# Redesigning a nanobody against a Uma2 family endonuclease

The target is a Uma2 family endonuclease from Cyanophyceae, possibly one domain of it.

Target sequence: MNLAPDFVIEIRSKNDSLAKLKAKMEEYISNGVQLGWLIDSKNQQAFVYRRDGSITQYPATAILSGEDVVPGFNLLLTKLL

Starting nanobody sequence: QVQLVESVGGLVQPGDSLRLSCAASGPTFRLYAMAWFRQVPGKEREFVSHILGEDYTKYADSVEGRFTISRDSAKRTVYLQMNTLAPEDTAAYYCAAAGKRIVFGRRAEDYDSWGQGTLVTVSS

A model of the two together, with the target as the first chain:
């Protein structure tokens, strides 16, 4: 039995297309990933993708939460950006 | 580029403890999610434990309560403390890292960097 991972973080490097990474995040969600973070260091932003299809954009000053998927896990974006 | 090197395993008796370490090289964010897997000859690699960041951990049911994954970020090393070992724990143990993307999953396919493996044998 193949289980999709619960949680994925994609970090955009300077040579990565944002549009291609956004498409990859949508593919993860459609394949069963419950929570995904796309961290866009080039544009100083992040996107949170959820299994219900919602997508939330956050500024570089935000704290991203693992929500109920990775409970208690938080990431201060300034540590990565 | 990530390189992972496991400590030497060993031959132990049932009930003994053994600690494995995995020395890692590479950019810190490539090592953010790391895992231990094990493999008995003729079988696929089996998830043992993984760690995300400093201390978010999960375990396979078969080892929970007996094994502990931890890390020392200053030494870039991940550990697997194995207590109350039984013959069923005999396997090659592999350290793994998610690498280019950070994935917190239980499948071997979720990890793109691997150590060479180290044998742990528990006498029957």
């Amino acid at each position: 039995m193949n289980l999709a991972p619960d949680f994925v973080i994609e970090i955009r490097s300077k040579n990565d297309s944002l549009a291609k990474l956004k498409a990859k995040m949508e593919e993860y969600i459609s394949n069963g990933v419950q929570l995904g973070w796309l961290i866009d260091s080039k544009n100083q932003q992040a996107f949170v993708y959820r299994r219900d299809g919602s997508i939330t954009q956050y500024p570089a000053t935000a704290i991203l939460s693992g929500e109920d998927v990775v409970p208690g896990f938080n990431l201060l974006l300034t540590k990565l950006l | 580029q990530v390189q992972l090197v496991e400590s030497v395993g060993g031959l132990v008796q049932p009930g003994d403890s053994l600690r494995l370490s995995c020395a890692a090289s590479g950019p810190t964010f490539r090592l953010y999610a790391m895992a231990w897997f094990r493999q008995v000859p003729g079988k696929e690699r089996e998830f043992v434990s993984h760690i995300l960041g400093e201390d978010y951990t999960k375990y396979a049911d078969s080892v929970e309560g007996r094994f502990t994954i931890s890390r020392d970020s200053a030494k870039r090393t991940v550990y697997l403390q194995m207590n109350t070992l039984a013959p069923e724990d005999t396997a090659a143990y592999y350290c793994a890292a998610a690498g280019k993307r950070i994935v917190f999953g239980r499948r071997a396919e979720d990890y793109d960097s691997w150590g060479q493996g180290t044998l742990v044998t528990v006498s029957s």

Nothing here was tested in the lab: every structure and every effect on binding is a model's prediction. Residues are numbered sequentially along each chain.

## I102R + R107E

Problem: Both substitutions fall in the binder's CDR3 and change charge. Can the loop take an arginine at 102 and a glutamate at 107?

Solution: This design ranks far lower than the start, which remains the running best. I102 rests on the target's I9 and shares a backbone-to-backbone H-bond with it, while R107's side chain H-bonds to the backbone of L3. The model gives no reliable placement for the new side chains. A likely problem is arginine's charge beside greasy I9.

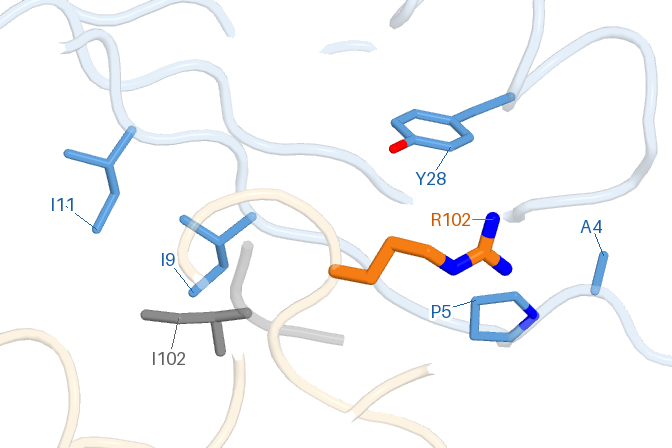
Close-up of I102R, with the old side chain gray, the new one orange and the target's A4, P5, I9, I11 and Y28 in blue. Throughout, dashed lines are the polar contacts of just the one model drawn; the text counts only contacts that most of the models share.

## Y32E + R101G + G105A + R107Y

Problem: One substitution is in CDR1 and three are in CDR3. What happens when Y32 becomes acidic and R101 loses its side chain?

Solution: Predicted affinity falls, and the running best stands. In it, Y32 lies against the target's F73, R101 touches E10 and H-bonds to Y28, and R107 holds L3; G105 has no steady contact. The new pose is too uncertain to read. Glutamate's charge probably suits F73 poorly, but the four changes can't be separated.

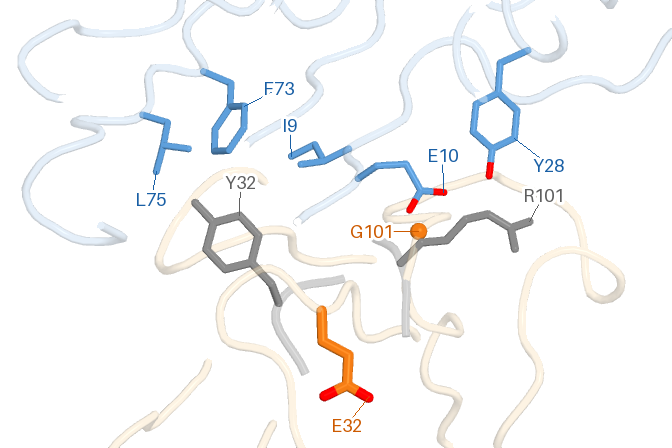
Close-up of R101G and Y32E, with the target's I9, E10, Y28, F73 and L75.

## Y32L + R101A + I102V

Problem: Position 32 becomes aliphatic, 101 shrinks to alanine and 102 loses one carbon. Does trimming help?

Solution: This design ranks higher and becomes the new running best. V102 keeps both the contact and the backbone H-bond with the target's I9. A101 still touches E10 but gives up the H-bond to Y28, and L32 trades F73 for a faint touch on I9. These contacts don't explain the gain, since more is lost than won.

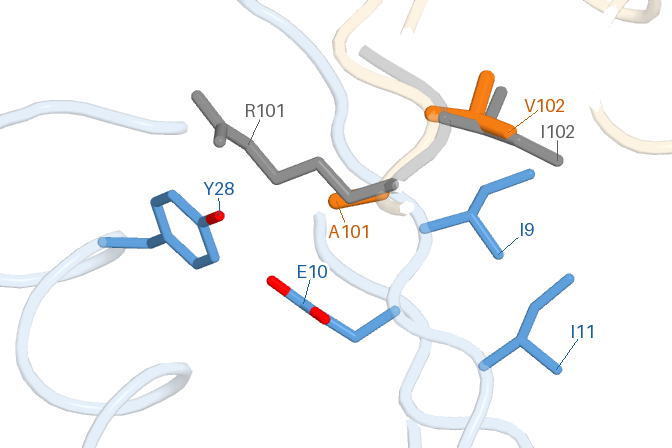
Close-up of I102V and R101A, with the target's I9, E10, I11 and Y28.

## F29Y + G53W + V103F + D110E

Problem: Three of these substitutions add size, one each in CDR1, CDR2 and CDR3; D110E only lengthens an acid. Is there room?

Solution: The set is predicted to destabilize the complex badly, so it is dropped. In the running best, F29 sits on the target's I11, V103 nestles against P5 and V8, G53 only grazes F73, and D110 touches nothing steadily. The new contacts can't be modelled with confidence. Crowding by the larger rings at 53 and 103 is a plausible cause.

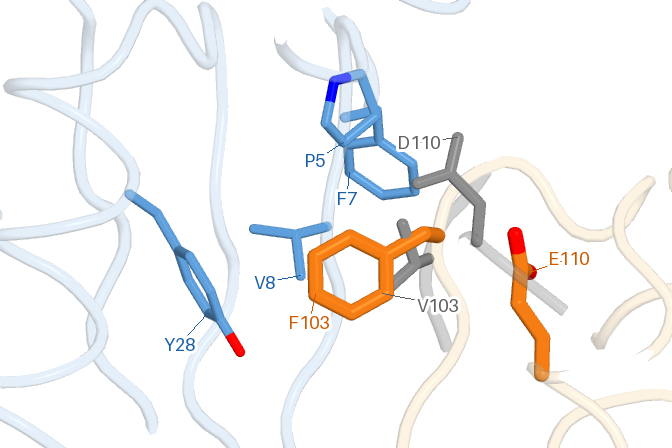
Close-up of V103F and D110E, with the target's P5, F7, V8 and Y28.

## Y56D + F104W + D110G

Problem: CDR2 swaps a tyrosine for an acid, while CDR3 gains a larger ring at 104 and loses an acid at 110. Can the interface adapt?

Solution: It is expected to hurt binding severely, and the running best is unchanged. There, Y56 covers the target's V70 and P71, and F104 lies on F7 while its backbone H-bonds to F7's. D110 has no steady partner. No trustworthy pose emerges for the variant. Aspartate is short and charged, a poor match for V70 and P71.

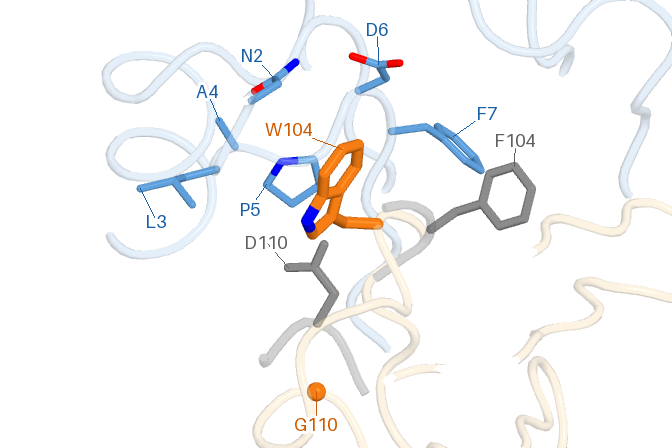
Close-up of F104W and D110G, with the target's N2, L3, A4, P5, D6 and F7.

## L32G

Problem: This lone CDR1 substitution removes a whole side chain. How much does L32 matter?

Solution: The glycine design ranks lower, so L32 stays. Its leucine made only a faint contact with the target's I9, and glycine makes none. Losing that greasy touch may contribute, though it seems a small change to account for the whole drop.

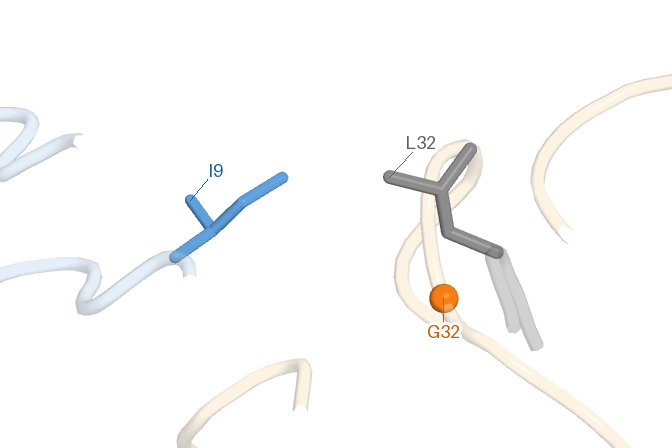
Close-up of L32G, with the target's I9.

## L52Y + K100R + V102L

Problem: CDR2 gains a ring at 52, and CDR3 gets two close relatives of what it had. Are these swaps mild enough?

Solution: Predicted affinity falls steeply, and the running best holds. Its L52 fills in against the target's F7, V70 and F73, K100 forms a salt bridge with D16, and V102 pairs with I9. The replacements have no dependable pose. K100R keeps the positive charge, so the added bulk at 52 and 102 is the likelier trouble, though nothing here isolates it.

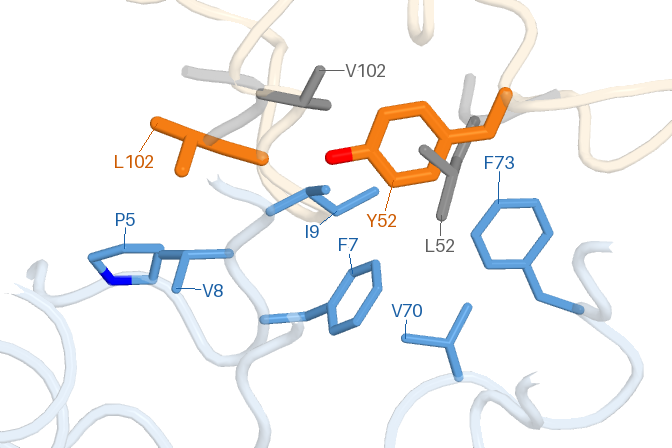
Close-up of L52Y and V102L, with the target's P5, F7, V8, I9, V70 and F73.

## F29Y + Y56K + V102E + R106L

Problem: Two substitutions bring charge, at 56 in CDR2 and 102 in CDR3; F29Y adds a hydroxyl in CDR1, and R106L removes a charge. Does the surface accept them?

Solution: This design ranks far below the running best, which is kept. F29 had met the target's I11, Y56 had met V70 and P71, and V102 had met I9; R106 had no steady contact. The variant's own contacts remain unclear. Putting charges against these hydrophobic residues probably costs a lot.

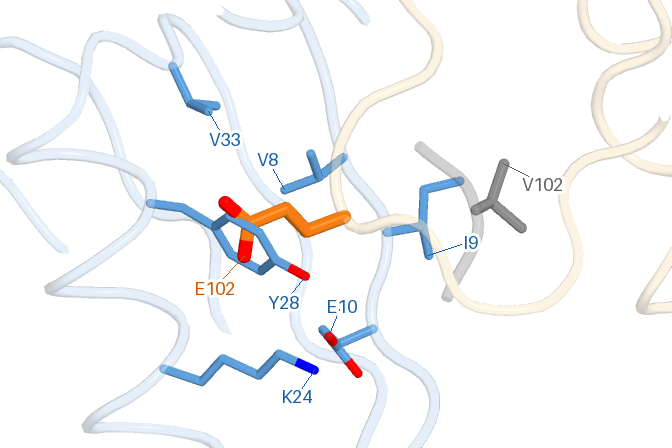
Close-up of V102E, laid onto the earlier design's pose, with the target's V8, I9, E10, K24, Y28 and V33.

## R30K + L31F

Problem: Two neighbors in CDR1 change, one keeping its positive charge and the other gaining an aromatic ring. Does either find a use?

Solution: The pair is expected to hurt, and the running best stays. Neither position has a steady target contact before or after, so the interface offers no explanation for the drop.

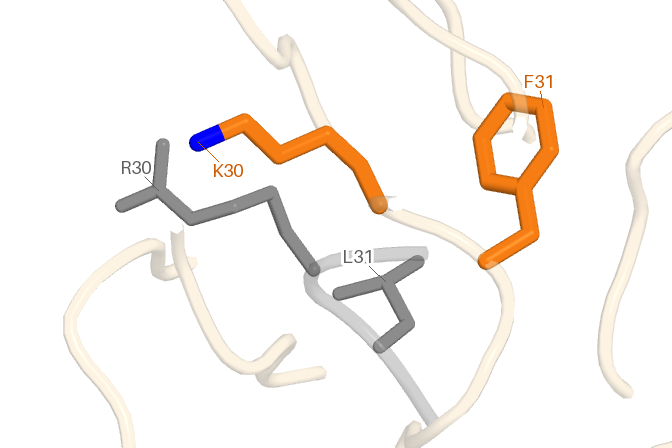
Close-up of R30K and L31F, with no target residue near enough to be drawn.

## A98S

Problem: A single hydroxyl is added at the start of CDR3. Can so small a change register?

Solution: It does: the serine design ranks higher and is the new running best. Position 98 has no steady contact with the target in either version. Any benefit would have to be indirect, perhaps within the nanobody, and the contacts can't show how.

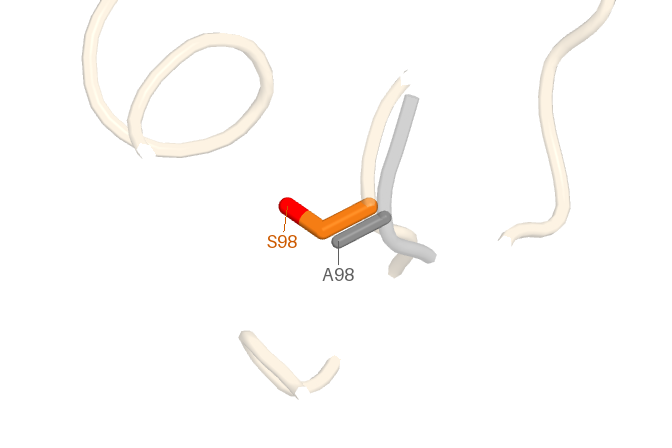
Close-up of A98S, with no target residue near enough to be drawn.

## L52I + Y56L

Problem: Both CDR2 substitutions keep the side chains greasy. Is hydrophobic character enough?

Solution: Apparently not, as this design ranks far lower and is set aside. In the running best, L52 meets the target's F7, V70 and F73, while Y56 covers V70 and P71 and its side chain H-bonds to the backbone of V69. The new pose is unreliable. Still, leucine has no hydroxyl, so it can't replace that H-bond.

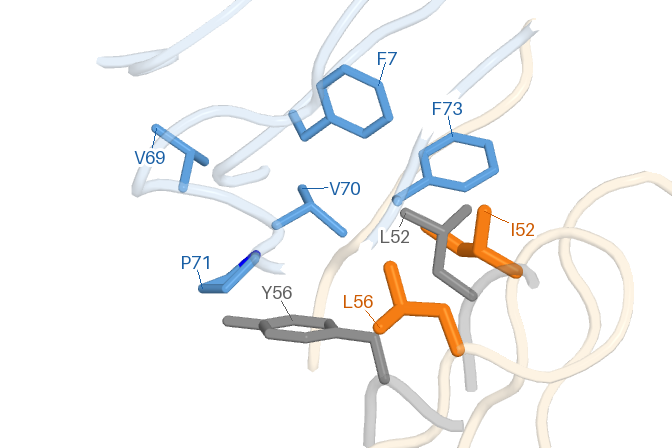
Close-up of Y56L and L52I, with the target's F7, V69, V70, P71 and F73.

## F104Y + D110Y

Problem: CDR3 receives two tyrosines, one replacing a phenylalanine and one an acid. Do extra rings bring extra hold?

Solution: Predicted affinity falls, and the running best survives. Y110 does gain contact with the target's A4 and P5, where D110 only brushed P5. Y104 still sits on F7 but loses its backbone H-bond to D6. The whole pose also shifts, separating L32 from F73 and L52 from V70. Those losses may outweigh the new contact.

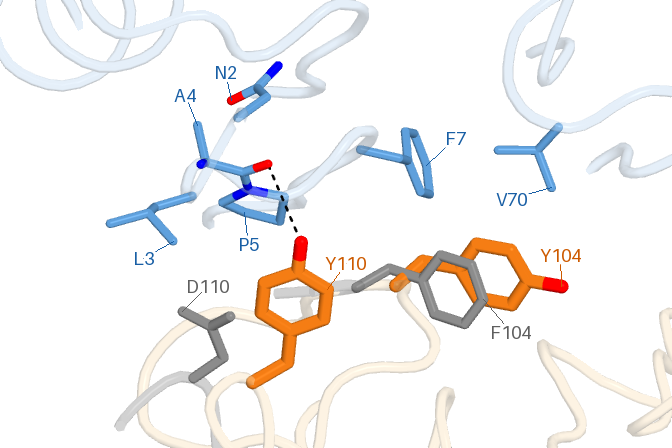
Close-up of F104Y and D110Y, with the target's N2, L3, A4, P5, F7 and V70.

## A33V + F104L

Problem: A33 in CDR1 grows slightly, and F104 in CDR3 gives up its ring. Does the loop need that aromatic?

Solution: The design is predicted to stabilize the complex and takes over as the running best. L104 retains F104's contact with the target's F7 and its backbone H-bonds to D6 and F7. Position 33 has no steady contact either way. Leucine evidently supplies enough greasy surface here, but the contacts don't reveal the source of the gain.

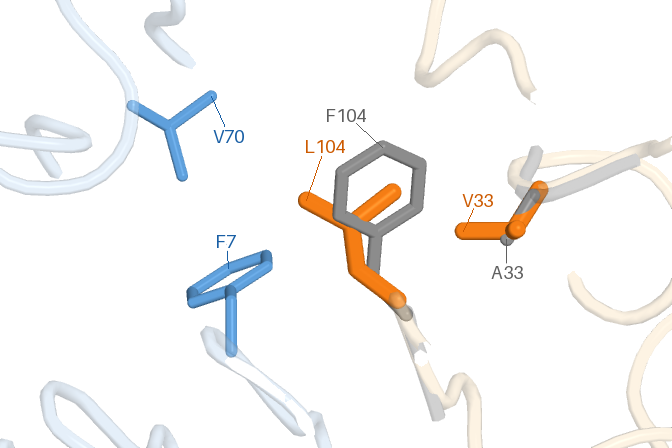
Close-up of F104L and A33V, with the target's F7 and V70.

## L32F + Y56T + V102I + R107Y

Problem: CDR1 gains a ring, CDR2 loses one, and CDR3 changes at 102 and 107. Does the trade balance?

Solution: It ranks far lower, leaving the running best in place. F32 settles on the target's I9, F73 and L75, and L104 picks up V70. I102 matches V102's contacts with I9. However, T56 loses the H-bond to V69's backbone and most of the contact with V70 and P71, L52 leaves V70, and Y107 touches L3 without R107's H-bond. Threonine is probably too small to do tyrosine's job.

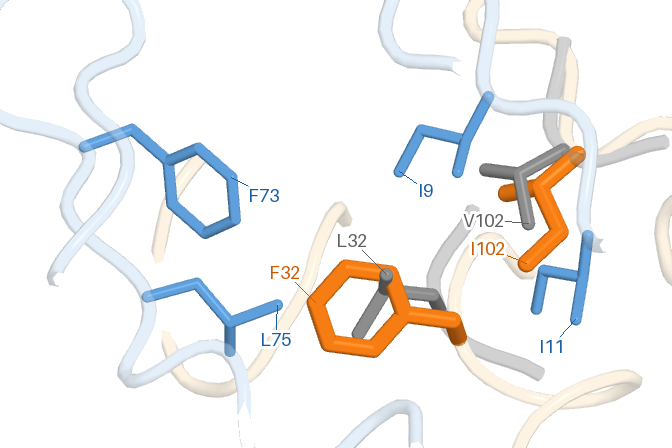
Close-up of V102I and L32F, with the target's I9, I11, F73 and L75.

## G53R + Y56T + R106I

Problem: CDR2 gains an arginine at 53 and a threonine at 56, while CDR3 loses a charge at 106. Is this a better mix?

Solution: The mix is expected to hurt badly, so it goes no further. G53 only skimmed the target's F73 and R106 had no steady contact, whereas Y56 held V69's backbone and covered V70 and P71. The variant's pose can't be relied on. Losing tyrosine's ring is again a reasonable suspect, but not an isolated one.

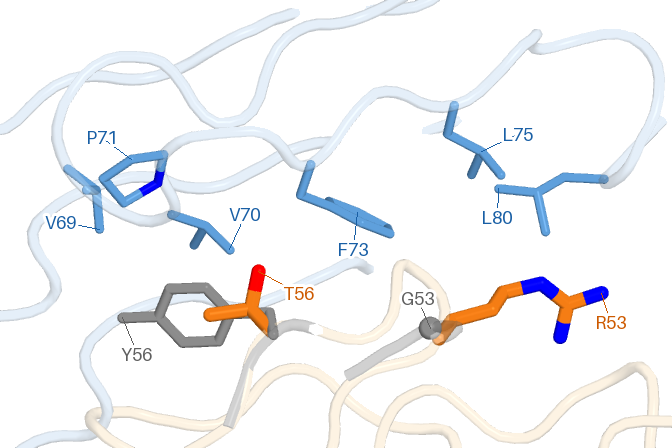
Close-up of Y56T and G53R, laid onto the earlier design's pose, with the target's V69, V70, P71, F73, L75 and L80.

## F29S + L31F + L32G + E54D

Problem: CDR1 is rewritten at three positions, losing two greasy side chains and gaining a ring at 31, while CDR2 shortens an acid. Can F31 make up the difference?

Solution: The design ranks higher and becomes the running best. F31 now lies against the target's L75 and L80, which L31 never reached. In exchange, F29's contact with I11 goes, as do L32's light touches on I9 and F73, L52's contact with V70 and A101's with E10. E54 and D54 both lack steady contacts. F31's hydrophobic ring suits the two leucines, though the credit belongs to the set.

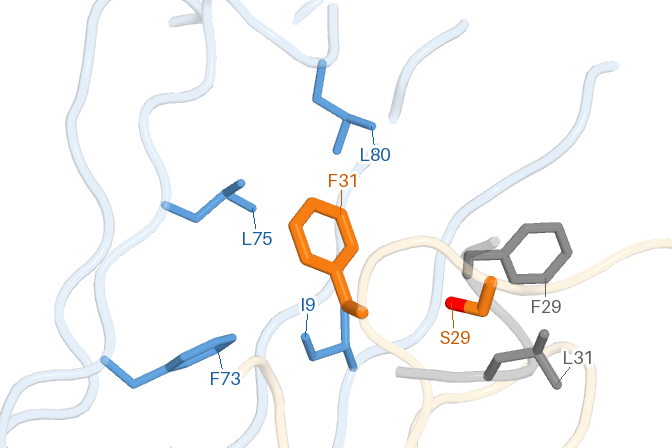
Close-up of L31F and F29S, with the old binder laid onto the new pose and the target's I9, F73, L75 and L80.

## F31M

Problem: One CDR1 substitution replaces the ring with a flexible, still greasy chain. Is the ring itself important?

Solution: The methionine design ranks lower, so F31 stays. M31 keeps the target's L75 and L80 and even adds I9, so the number of contacts doesn't explain the drop. Methionine's floppier chain may pay more to be held in place than a rigid ring does.

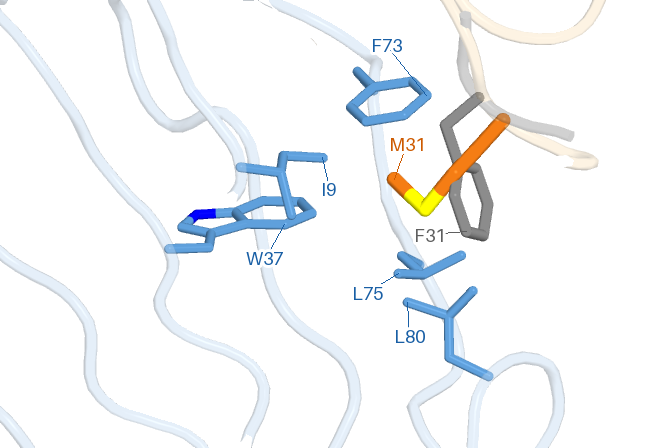
Close-up of F31M, with the target's I9, W37, F73, L75 and L80.

## The overall best

The best design is the one carrying F29S + L31F + L32G + E54D on top of the earlier gains. It ranks far higher than the start, with a confidently predicted interface.

Final nanobody sequence: QVQLVESVGGLVQPGDSLRLSCAASGPTSRFGVMAWFRQVPGKEREFVSHILGDDYTKYADSVEGRFTISRDSAKRTVYLQMNTLAPEDTAAYYCAASGKAVVLGRRAEDYDSWGQGTLVTVSS

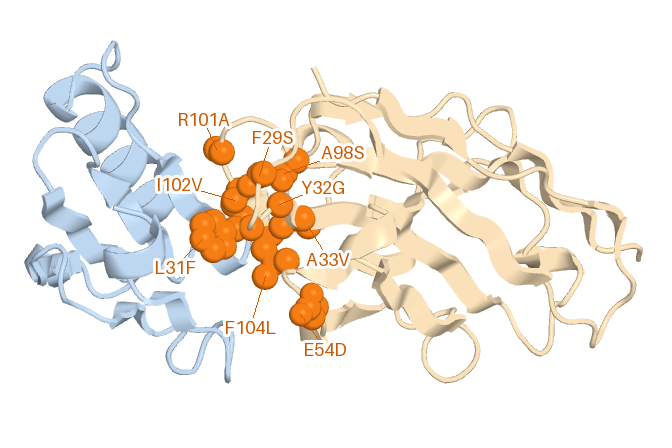
The whole final complex, target pale blue and nanobody pale orange, with the side chains that differ from the start as orange spheres.

## What this target wants from a binder

The predictions favor a mostly greasy interface pinned by a few polar contacts.

In CDR3, they favor a compact hydrophobic residue at 102, against the target's I9. Valine is kept; arginine, glutamate and leucine appear only in designs that fall far. Leucine works at 104 against F7, with its backbone bonded to D6 and F7, while tryptophan and tyrosine there come in losing sets. V103 fits P5 and V8. K100 pairs with D16 and H-bonds to S13, and R107 H-bonds to L3's backbone; every set that changes either one loses.

In CDR2, tyrosine at 56 looks hardest to replace. It combines a ring over V70 and P71 with an H-bond to V69's backbone, and aspartate, lysine, leucine and threonine all appear in designs that rank far lower. Leucine at 52 suits F7 and F73; tyrosine and isoleucine fare badly there, also in company.

In CDR1, phenylalanine at 31 suits L75 and L80, and its advantage over methionine is tested alone. It depends on its surroundings, though: the same ring beside R30K touches nothing and the design loses. Glycine at 32 is likewise a loss alone but part of a later gain.

What to avoid is charge facing the hydrophobic patches, and added bulk where the fit is already close. Most of these lessons come from combined substitutions, so they are leads to test one at a time.